The site on the SiaC family regulatory phosphoprotein domain-containing protein from Bacteroidota posed a mixed chemical problem: a binder had to cover aromatic and aliphatic side chains on a largely helical surface while accommodating the acidic and basic residues among them. The binder was a 123-residue nanobody, with residues numbered sequentially along each chain and not by an antibody convention. All structures and binding outcomes were predictions, with no affinity measurements behind them.

Target sequence: MDTLIIQATAQTPLINLNSATGIMEIKGRSIPDDPEAFWGSVLTWFDNYMKNPSDETLVKIDLEYFNITSSKRILFLLYKLNELVDSGKKAKVEWYYRQSDEDMYEVGQDYAFMVRVPFDFREYSDNDLVVA

Starting nanobody: EVQLVESGGGLVQPGRSLTLSCAASGFKIDDYVNGWYRQAPGKQRELVAAIDGGLTDYADSVKGRFTISRDNAKNSIYLQMNSLRPEDTALYYCAIFHFSSSSGGKISFYIYWGQGTQVTVSS

The first candidate carried D52→A in CDR2, where the aspartate formed a salt bridge with target R73 and lay against target F76. With this mutation made, the nanobody was predicted to bind worse, and the starting design remained the current lead. No reliable pose emerged, so loss of the charge pair was a plausible but unconfirmed cause.

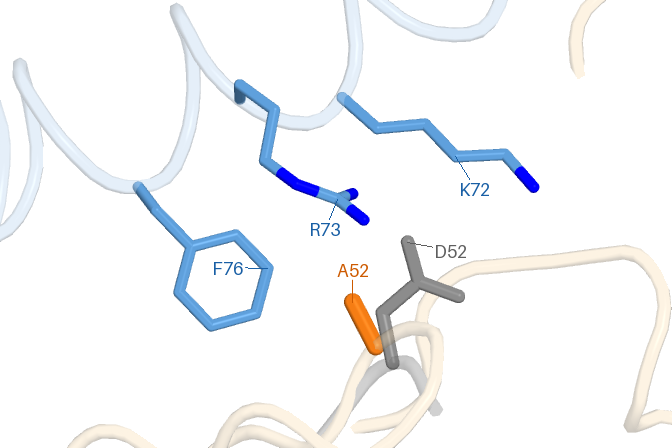
D52→A overlaid on the earlier pose near target K72, R73 and F76, with the old side chain gray, the new one orange and target residues blue. Throughout, dashed lines are the polar contacts of just the one model drawn; the description keeps to bonds found in a majority of the models.

T56→D altered a CDR2 residue that only grazed target F76. What it produced was essentially unaltered predicted binding, and it was not kept. The aspartate stayed equally peripheral, which probably explained the tolerance, although binder F99 gained contact with target L75.

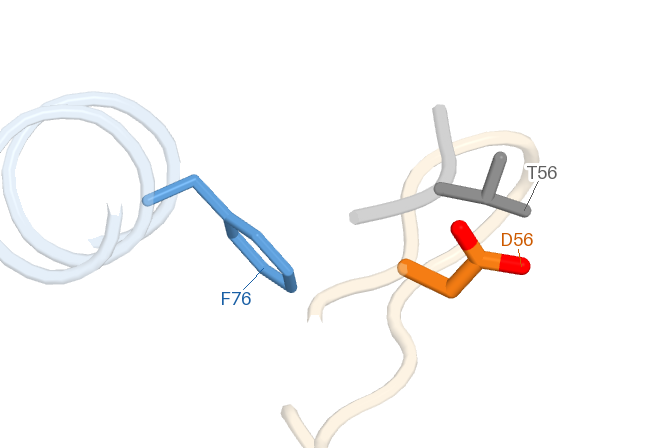
T56→D beside target F76.

D31→G/I107→V changed a CDR1 residue whose backbone hydrogen-bonded to target K72 and a CDR3 residue that skimmed target F66, N67, I68, S71 and V107. Per the model, binding moved upward, and this candidate became the current lead. G31 kept the backbone bond, while the valine settled against target F66, N67 and I68. Binder Y37 gained a hydrogen bond to the backbone of target M114, the backbone of binder G105 bonded to target Y65, and binder K106 exchanged a salt bridge with target D103 for one with D101. The smaller valine may have let CDR3 seat more closely, but neither mutation was tested alone.

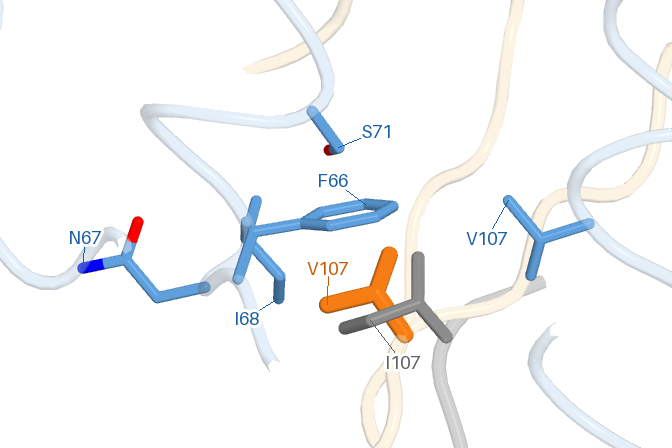
I107→V among target F66, N67, I68, S71 and V107.

S101→Y replaced a CDR3 serine that scarcely reached target I68. Introducing it gave a large improvement in predicted binding, and it was carried forward. The tyrosine lay against target N67 and I68 and hydrogen-bonded to the I68 backbone. Binder V107 also gained contact with target S71, while binder D52 lost a salt bridge to target K72. The ring probably covered surface that serine could not reach, with the hydrogen bond fixing its position.

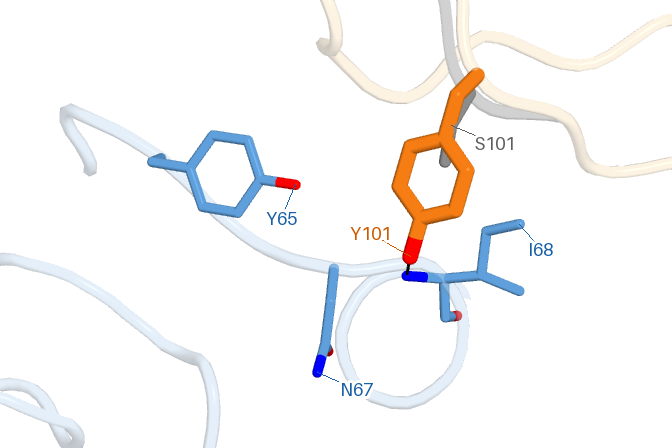
S101→Y near target Y65, N67 and I68.

D57→E lengthened a CDR2 acid that touched target F76 and paired with target K80. Once this mutation was made, the nanobody was expected to bind better, and the candidate became the current lead. Glutamate retained both interactions and added contact with target Y79. Its extra methylene apparently contributed enough to outweigh a closer approach to the like-charged target D47 and the loss of contact between binder V33 and target L75.

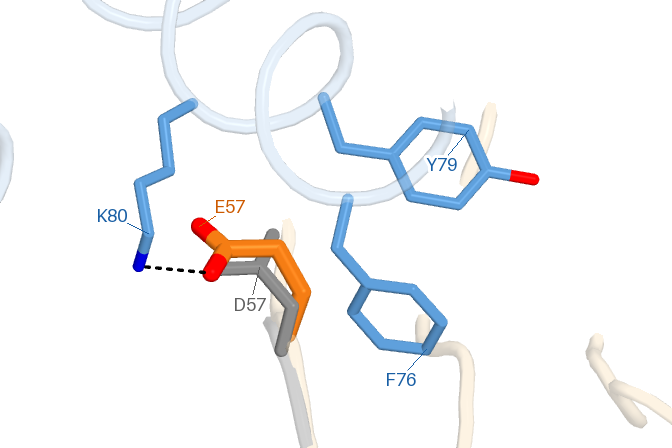
D57→E with target F76, Y79 and K80.

G31→E/L55→V changed the glycine whose backbone bonded to target K72 and a CDR2 leucine resting on target L43, R73 and F76. The pair produced about the same computed binding, so the current lead stood. E31 preserved the backbone bond, as expected for an interaction needing no particular side chain. V55 kept target R73 and F76 but no longer reached L43, suggesting that this contact was dispensable. Binder D52 also came near the like charge of target E36.

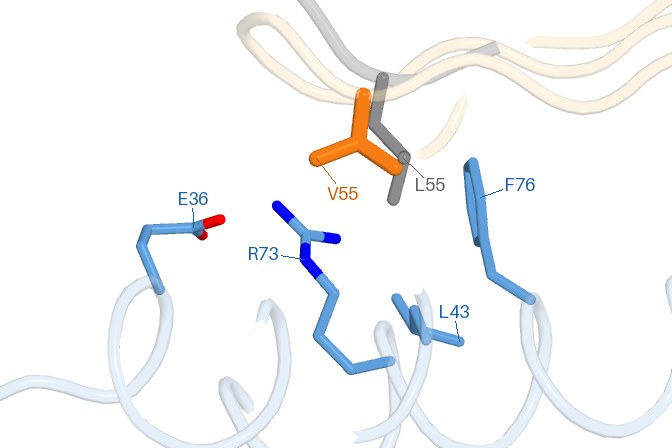
L55→V near target E36, L43, R73 and F76.

V107→M replaced the CDR3 valine nestled against target F66, N67, I68 and S71. Modelled binding moved downward relative to the current lead, and the valine was retained. Methionine reached target V107 but gave up N67. Binder S102 lost its hydrogen bond to target D103, and binder K106 lost contact with target Y65, suggesting that the longer side chain disturbed the surrounding loop.

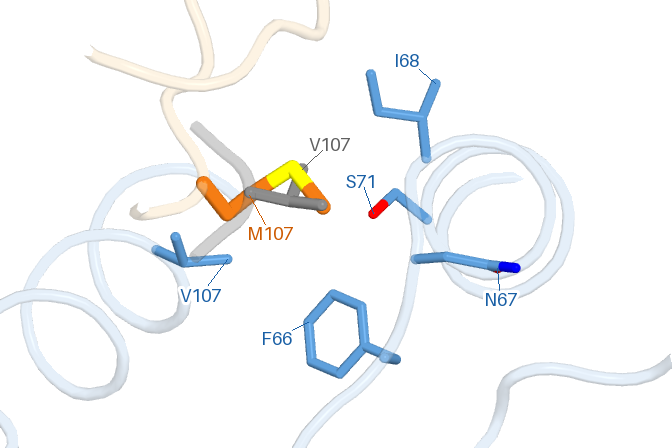
Binder V107→M among target F66, N67, I68, S71 and V107.

D52→S/E57→G removed two CDR2 acids: the first paired with target R73 and touched F76, and the second paired with target K80 and touched F76 and Y79. Introducing both brought a steep decline in predicted binding, and they were discarded. S52 still met target F76, G57 hardly did, and binder V107 lost contact with target S71. The disappearance of both salt bridges and the glutamate's packing probably explained the decline, although the individual costs were not separable.

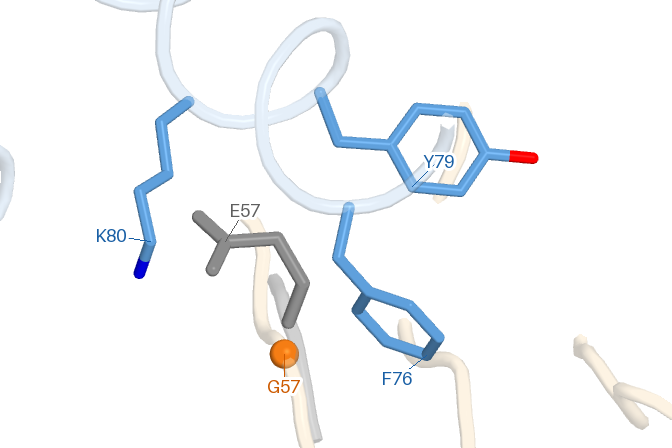
E57→G beside target F76, Y79 and K80.

V107→L exchanged the binder valine on target F66, N67, I68 and S71 for another branched aliphatic residue. With leucine there, the nanobody was predicted to bind far worse, and the current lead was unchanged. Like methionine, leucine traded target N67 for target V107, and the same interactions of binder S102 and K106 disappeared. New packing and a salt bridge between binder D52 and target K72 did not compensate. The position seemed to prefer a compact, β-branched side chain, though the contacts did not explain why leucine cost more than methionine.

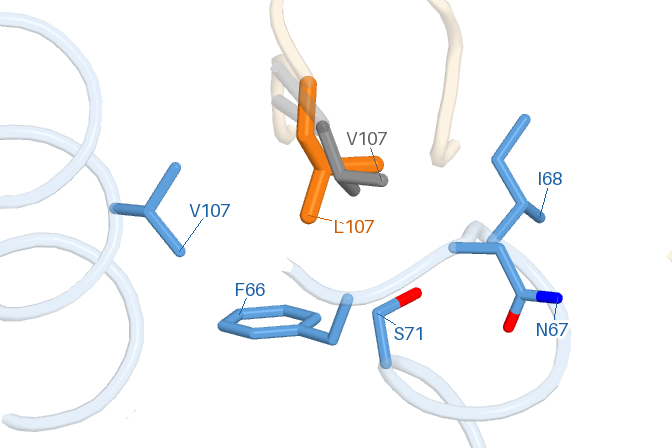
Binder V107→L among target F66, N67, I68, S71 and V107.

A50→Y/V107→H enlarged a CDR2 alanine facing target F76 and Y79, together with the valine on target F66, N67, I68 and S71. What resulted was much weaker predicted binding, and neither mutation was kept. The complex could not be modelled with confidence. Crowding was plausible at either position, since rings replaced small side chains already touching the target.

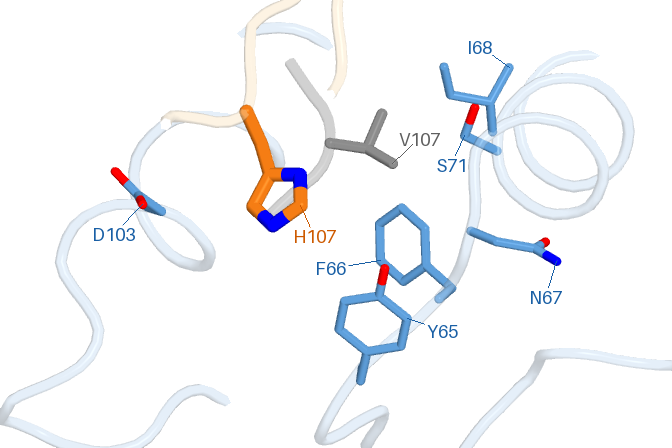
Binder V107→H overlaid on the earlier pose near target Y65, F66, N67, I68, S71 and D103.

V33→A/A50→P/L55→V/Y101→L spanned all three CDRs. Binder V33 touched target K72 and F76, binder A50 and L55 also bordered F76, and binder Y101 engaged target N67 and I68. In the model, binding fell far below that of the current lead, which was retained. No dependable pose was available to assign the cause. Thinner packing around target F76, backbone strain from proline and removal of the tyrosine could each have contributed.

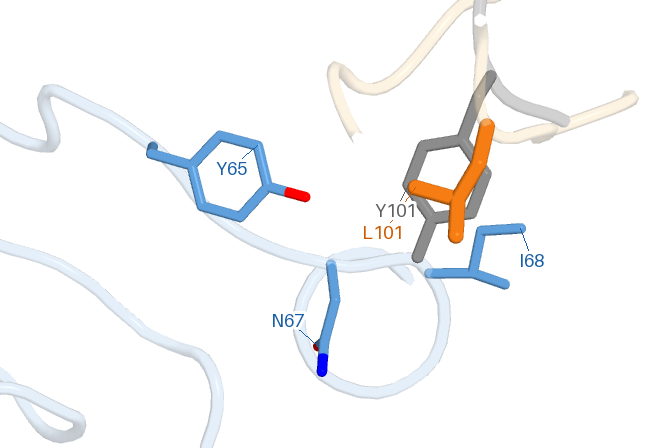
Y101→L near target Y65, N67 and I68.

I51→W/E57→Y/G104→N/V107→F added bulk in CDR2 and CDR3. Binder I51 and G104 only brushed target F76 and D103, respectively, whereas E57 paired with target K80 and the valine sat against target F66, N67, I68 and S71. Introducing the set gave a large decline in computed binding, and it was dropped. The pose was again uncertain, but the result was consistent with earlier candidates that lost the acid at position 57 or enlarged position 107.

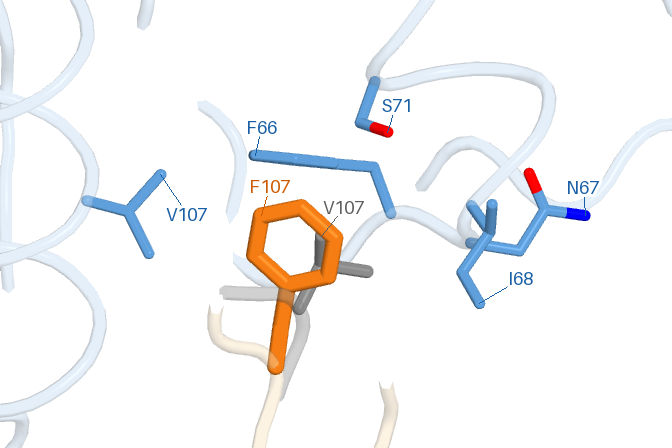
Binder V107→F with target F66, N67, I68, S71 and V107.

V33→I extended the CDR1 valine lying on target K72 and F76. With this mutation, the nanobody was predicted to bind about equally well, and valine stayed. Isoleucine touched the same residues, suggesting room for an extra methyl group but little to gain from it.

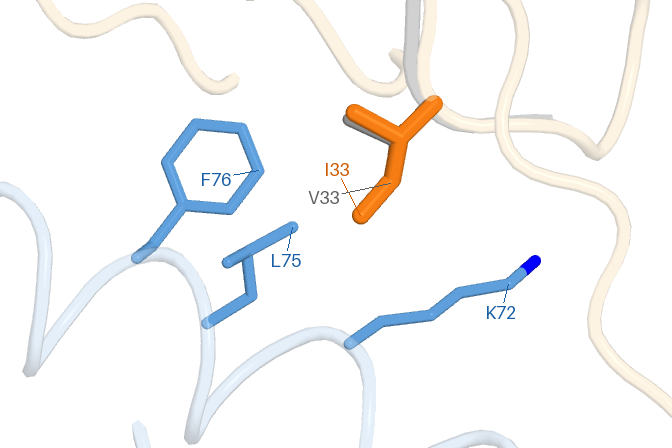
V33→I beside target K72, L75 and F76.

A50→V/F97→I/Y101→N/I111→V altered the alanine on target F76 and Y79 and three CDR3 residues. Binder F97 touched target L75 and M114, binder Y101 engaged target N67 and I68, and binder I111 met target M114. The combination produced weaker predicted binding and was set aside. The three aliphatic replacements kept their partners, but N101 lost the hydrogen bond and made only glancing contact with target I68. Binder E57 also lost target Y79, while binder F99 gained target L75. Removal of the tyrosine was a likely contributor, although it was not isolated.

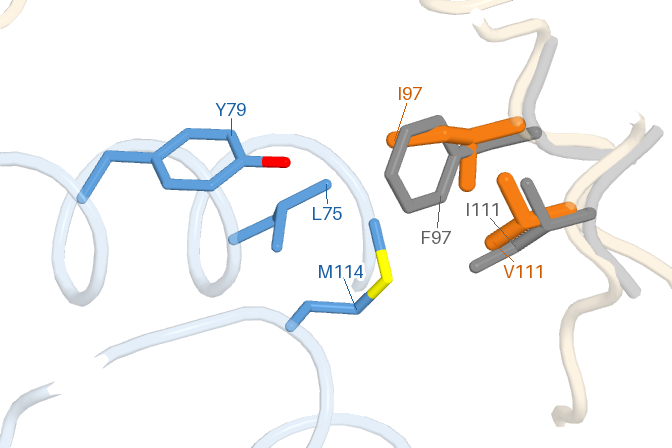
F97→I/I111→V near target L75, Y79 and M114.

A50→G removed the methyl group facing target F76 and Y79. Per the model, binding moved neither clearly up nor down, and the current lead kept alanine. Glycine lost target Y79 and barely reached F76, implying that the methyl's contacts added little net benefit.

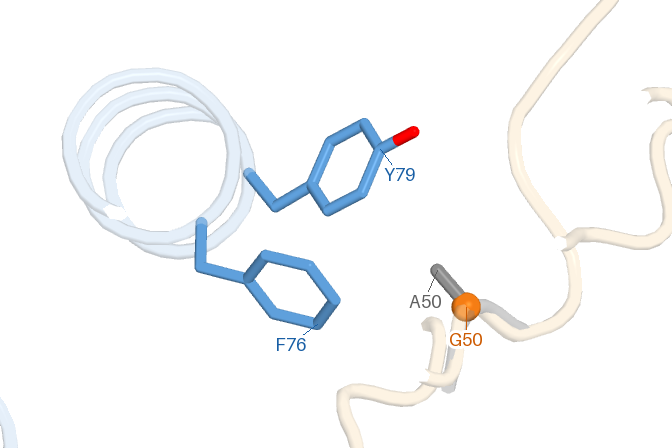
A50→G beside target F76 and Y79.

V33→F/L55→F/E57→V/Y101→F changed three binder residues around target F76, including the partner of target K80, and the tyrosine bonded to target I68. Introducing them gave a large drop in predicted binding, and none was kept. F33 exchanged target K72 for L75 and Y79, and F55 spread onto target E36, W39 and G40. However, V57 could not form the salt bridge, and F101 touched target Y65 and I68 without a hydrogen bond. The bonds from binder Y37 to target M114 and from binder S102 to target D103 also vanished. Broader hydrophobic coverage apparently could not replace these polar interactions.

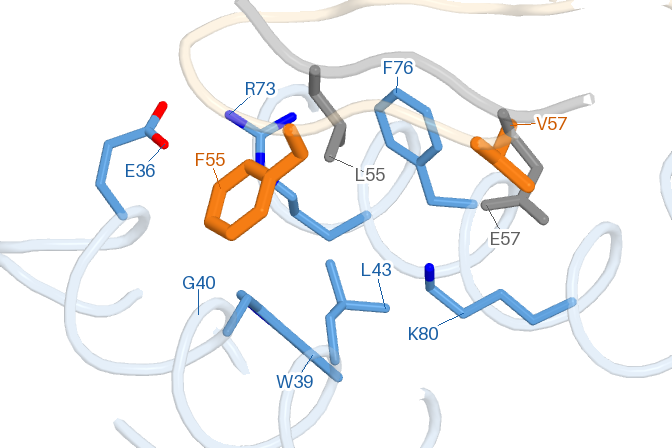
L55→F/E57→V with target E36, W39, G40, L43, R73, F76 and K80.

L55→I/G104→Y changed the leucine on target L43, R73 and F76 and the CDR3 glycine at the edge of target D103. With both made, the nanobody was expected to bind about as well as before, and the current lead stood. Isoleucine gave up target L43, as valine had, and binder V33 gained target L75. Y104 remained marginal to target D103, suggesting that bulk there was tolerated but unproductive.

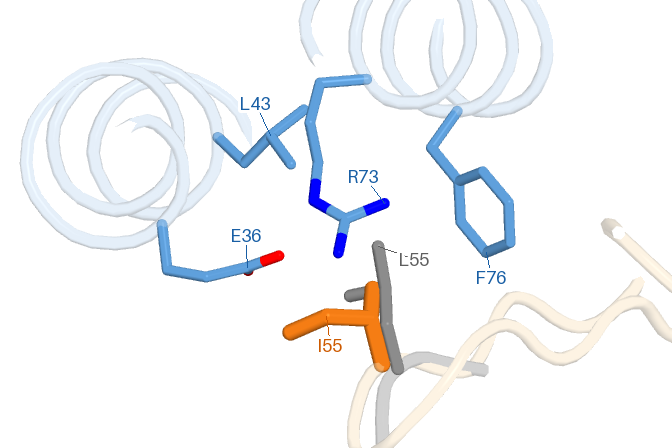
L55→I near target E36, L43, R73 and F76.

F99→M/S100→T/G104→R/I111→V was confined to CDR3. Binder F99 lay on target I68, S71 and K72, and binder I111 on target M114, while S100 and G104 only skimmed target I68 and D103, respectively. What these mutations produced was tighter predicted binding, and the candidate became the current lead. R104 formed a salt bridge with target D103, which lost its hydrogen bond from binder S102. M99 kept target S71 and K72 but not I68, and T100 and V111 matched their predecessors' contacts. The new charge pair was a plausible source of the gain, but no single mutation could be credited.

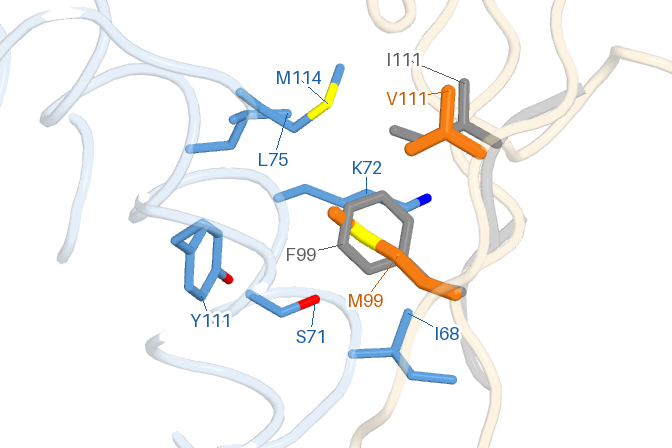
F99→M/I111→V with target I68, S71, K72, L75, Y111 and M114.

This candidate was the best overall, carrying D31→G/D57→E/F99→M/S100→T/S101→Y/G104→R/I107→V/I111→V. It was predicted to bind far better than the starting nanobody, and its interface was modelled with confidence.

Final sequence: EVQLVESGGGLVQPGRSLTLSCAASGFKIDGYVNGWYRQAPGKQRELVAAIDGGLTEYADSVKGRFTISRDNAKNSIYLQMNSLRPEDTALYYCAIFHMTYSSRGKVSFYVYWGQGTQVTVSS

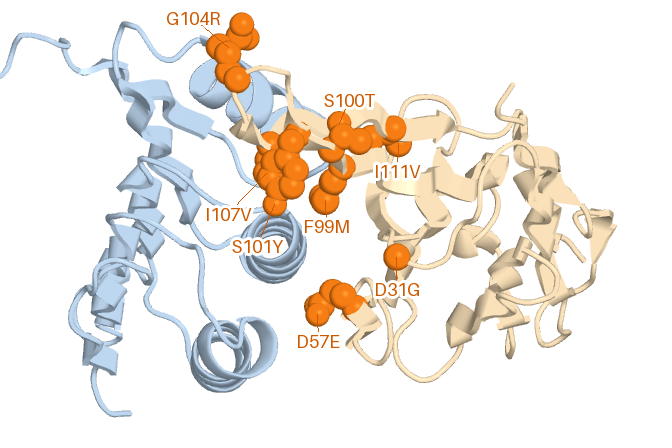
The final complex, with the target pale blue, the binder pale orange and side chains that differ from the start as orange spheres.

Taken together, the predictions favored a binder that combined closely fitted hydrophobic packing with specific polar partners. In CDR3, they favored tyrosine at position 101, covering target N67 and I68 and bonding to the backbone there, and a compact valine at 107 against target F66, N67, I68 and S71. In CDR2, they favored acids flanking target F76: aspartate at 52 for target R73, and glutamate at 57 to reach both target K80 and Y79. Arginine at 104, opposite target D103, was supported only as part of a combination. Binder Y37, L47, F97, F109, V111 and W113 covered the surface formed by target L75, Y79, Y111 and M114, although their separate contributions were not established.

The predictions tolerated glycine or glutamate at binder position 31, similar aliphatic residues at 33 and 55, and alanine or glycine at 50. They disfavored lengthening the side chain at 107, and they went against every candidate that removed the acid at 52 or 57 or replaced the tyrosine at 101, even when larger aromatic residues covered more of the target.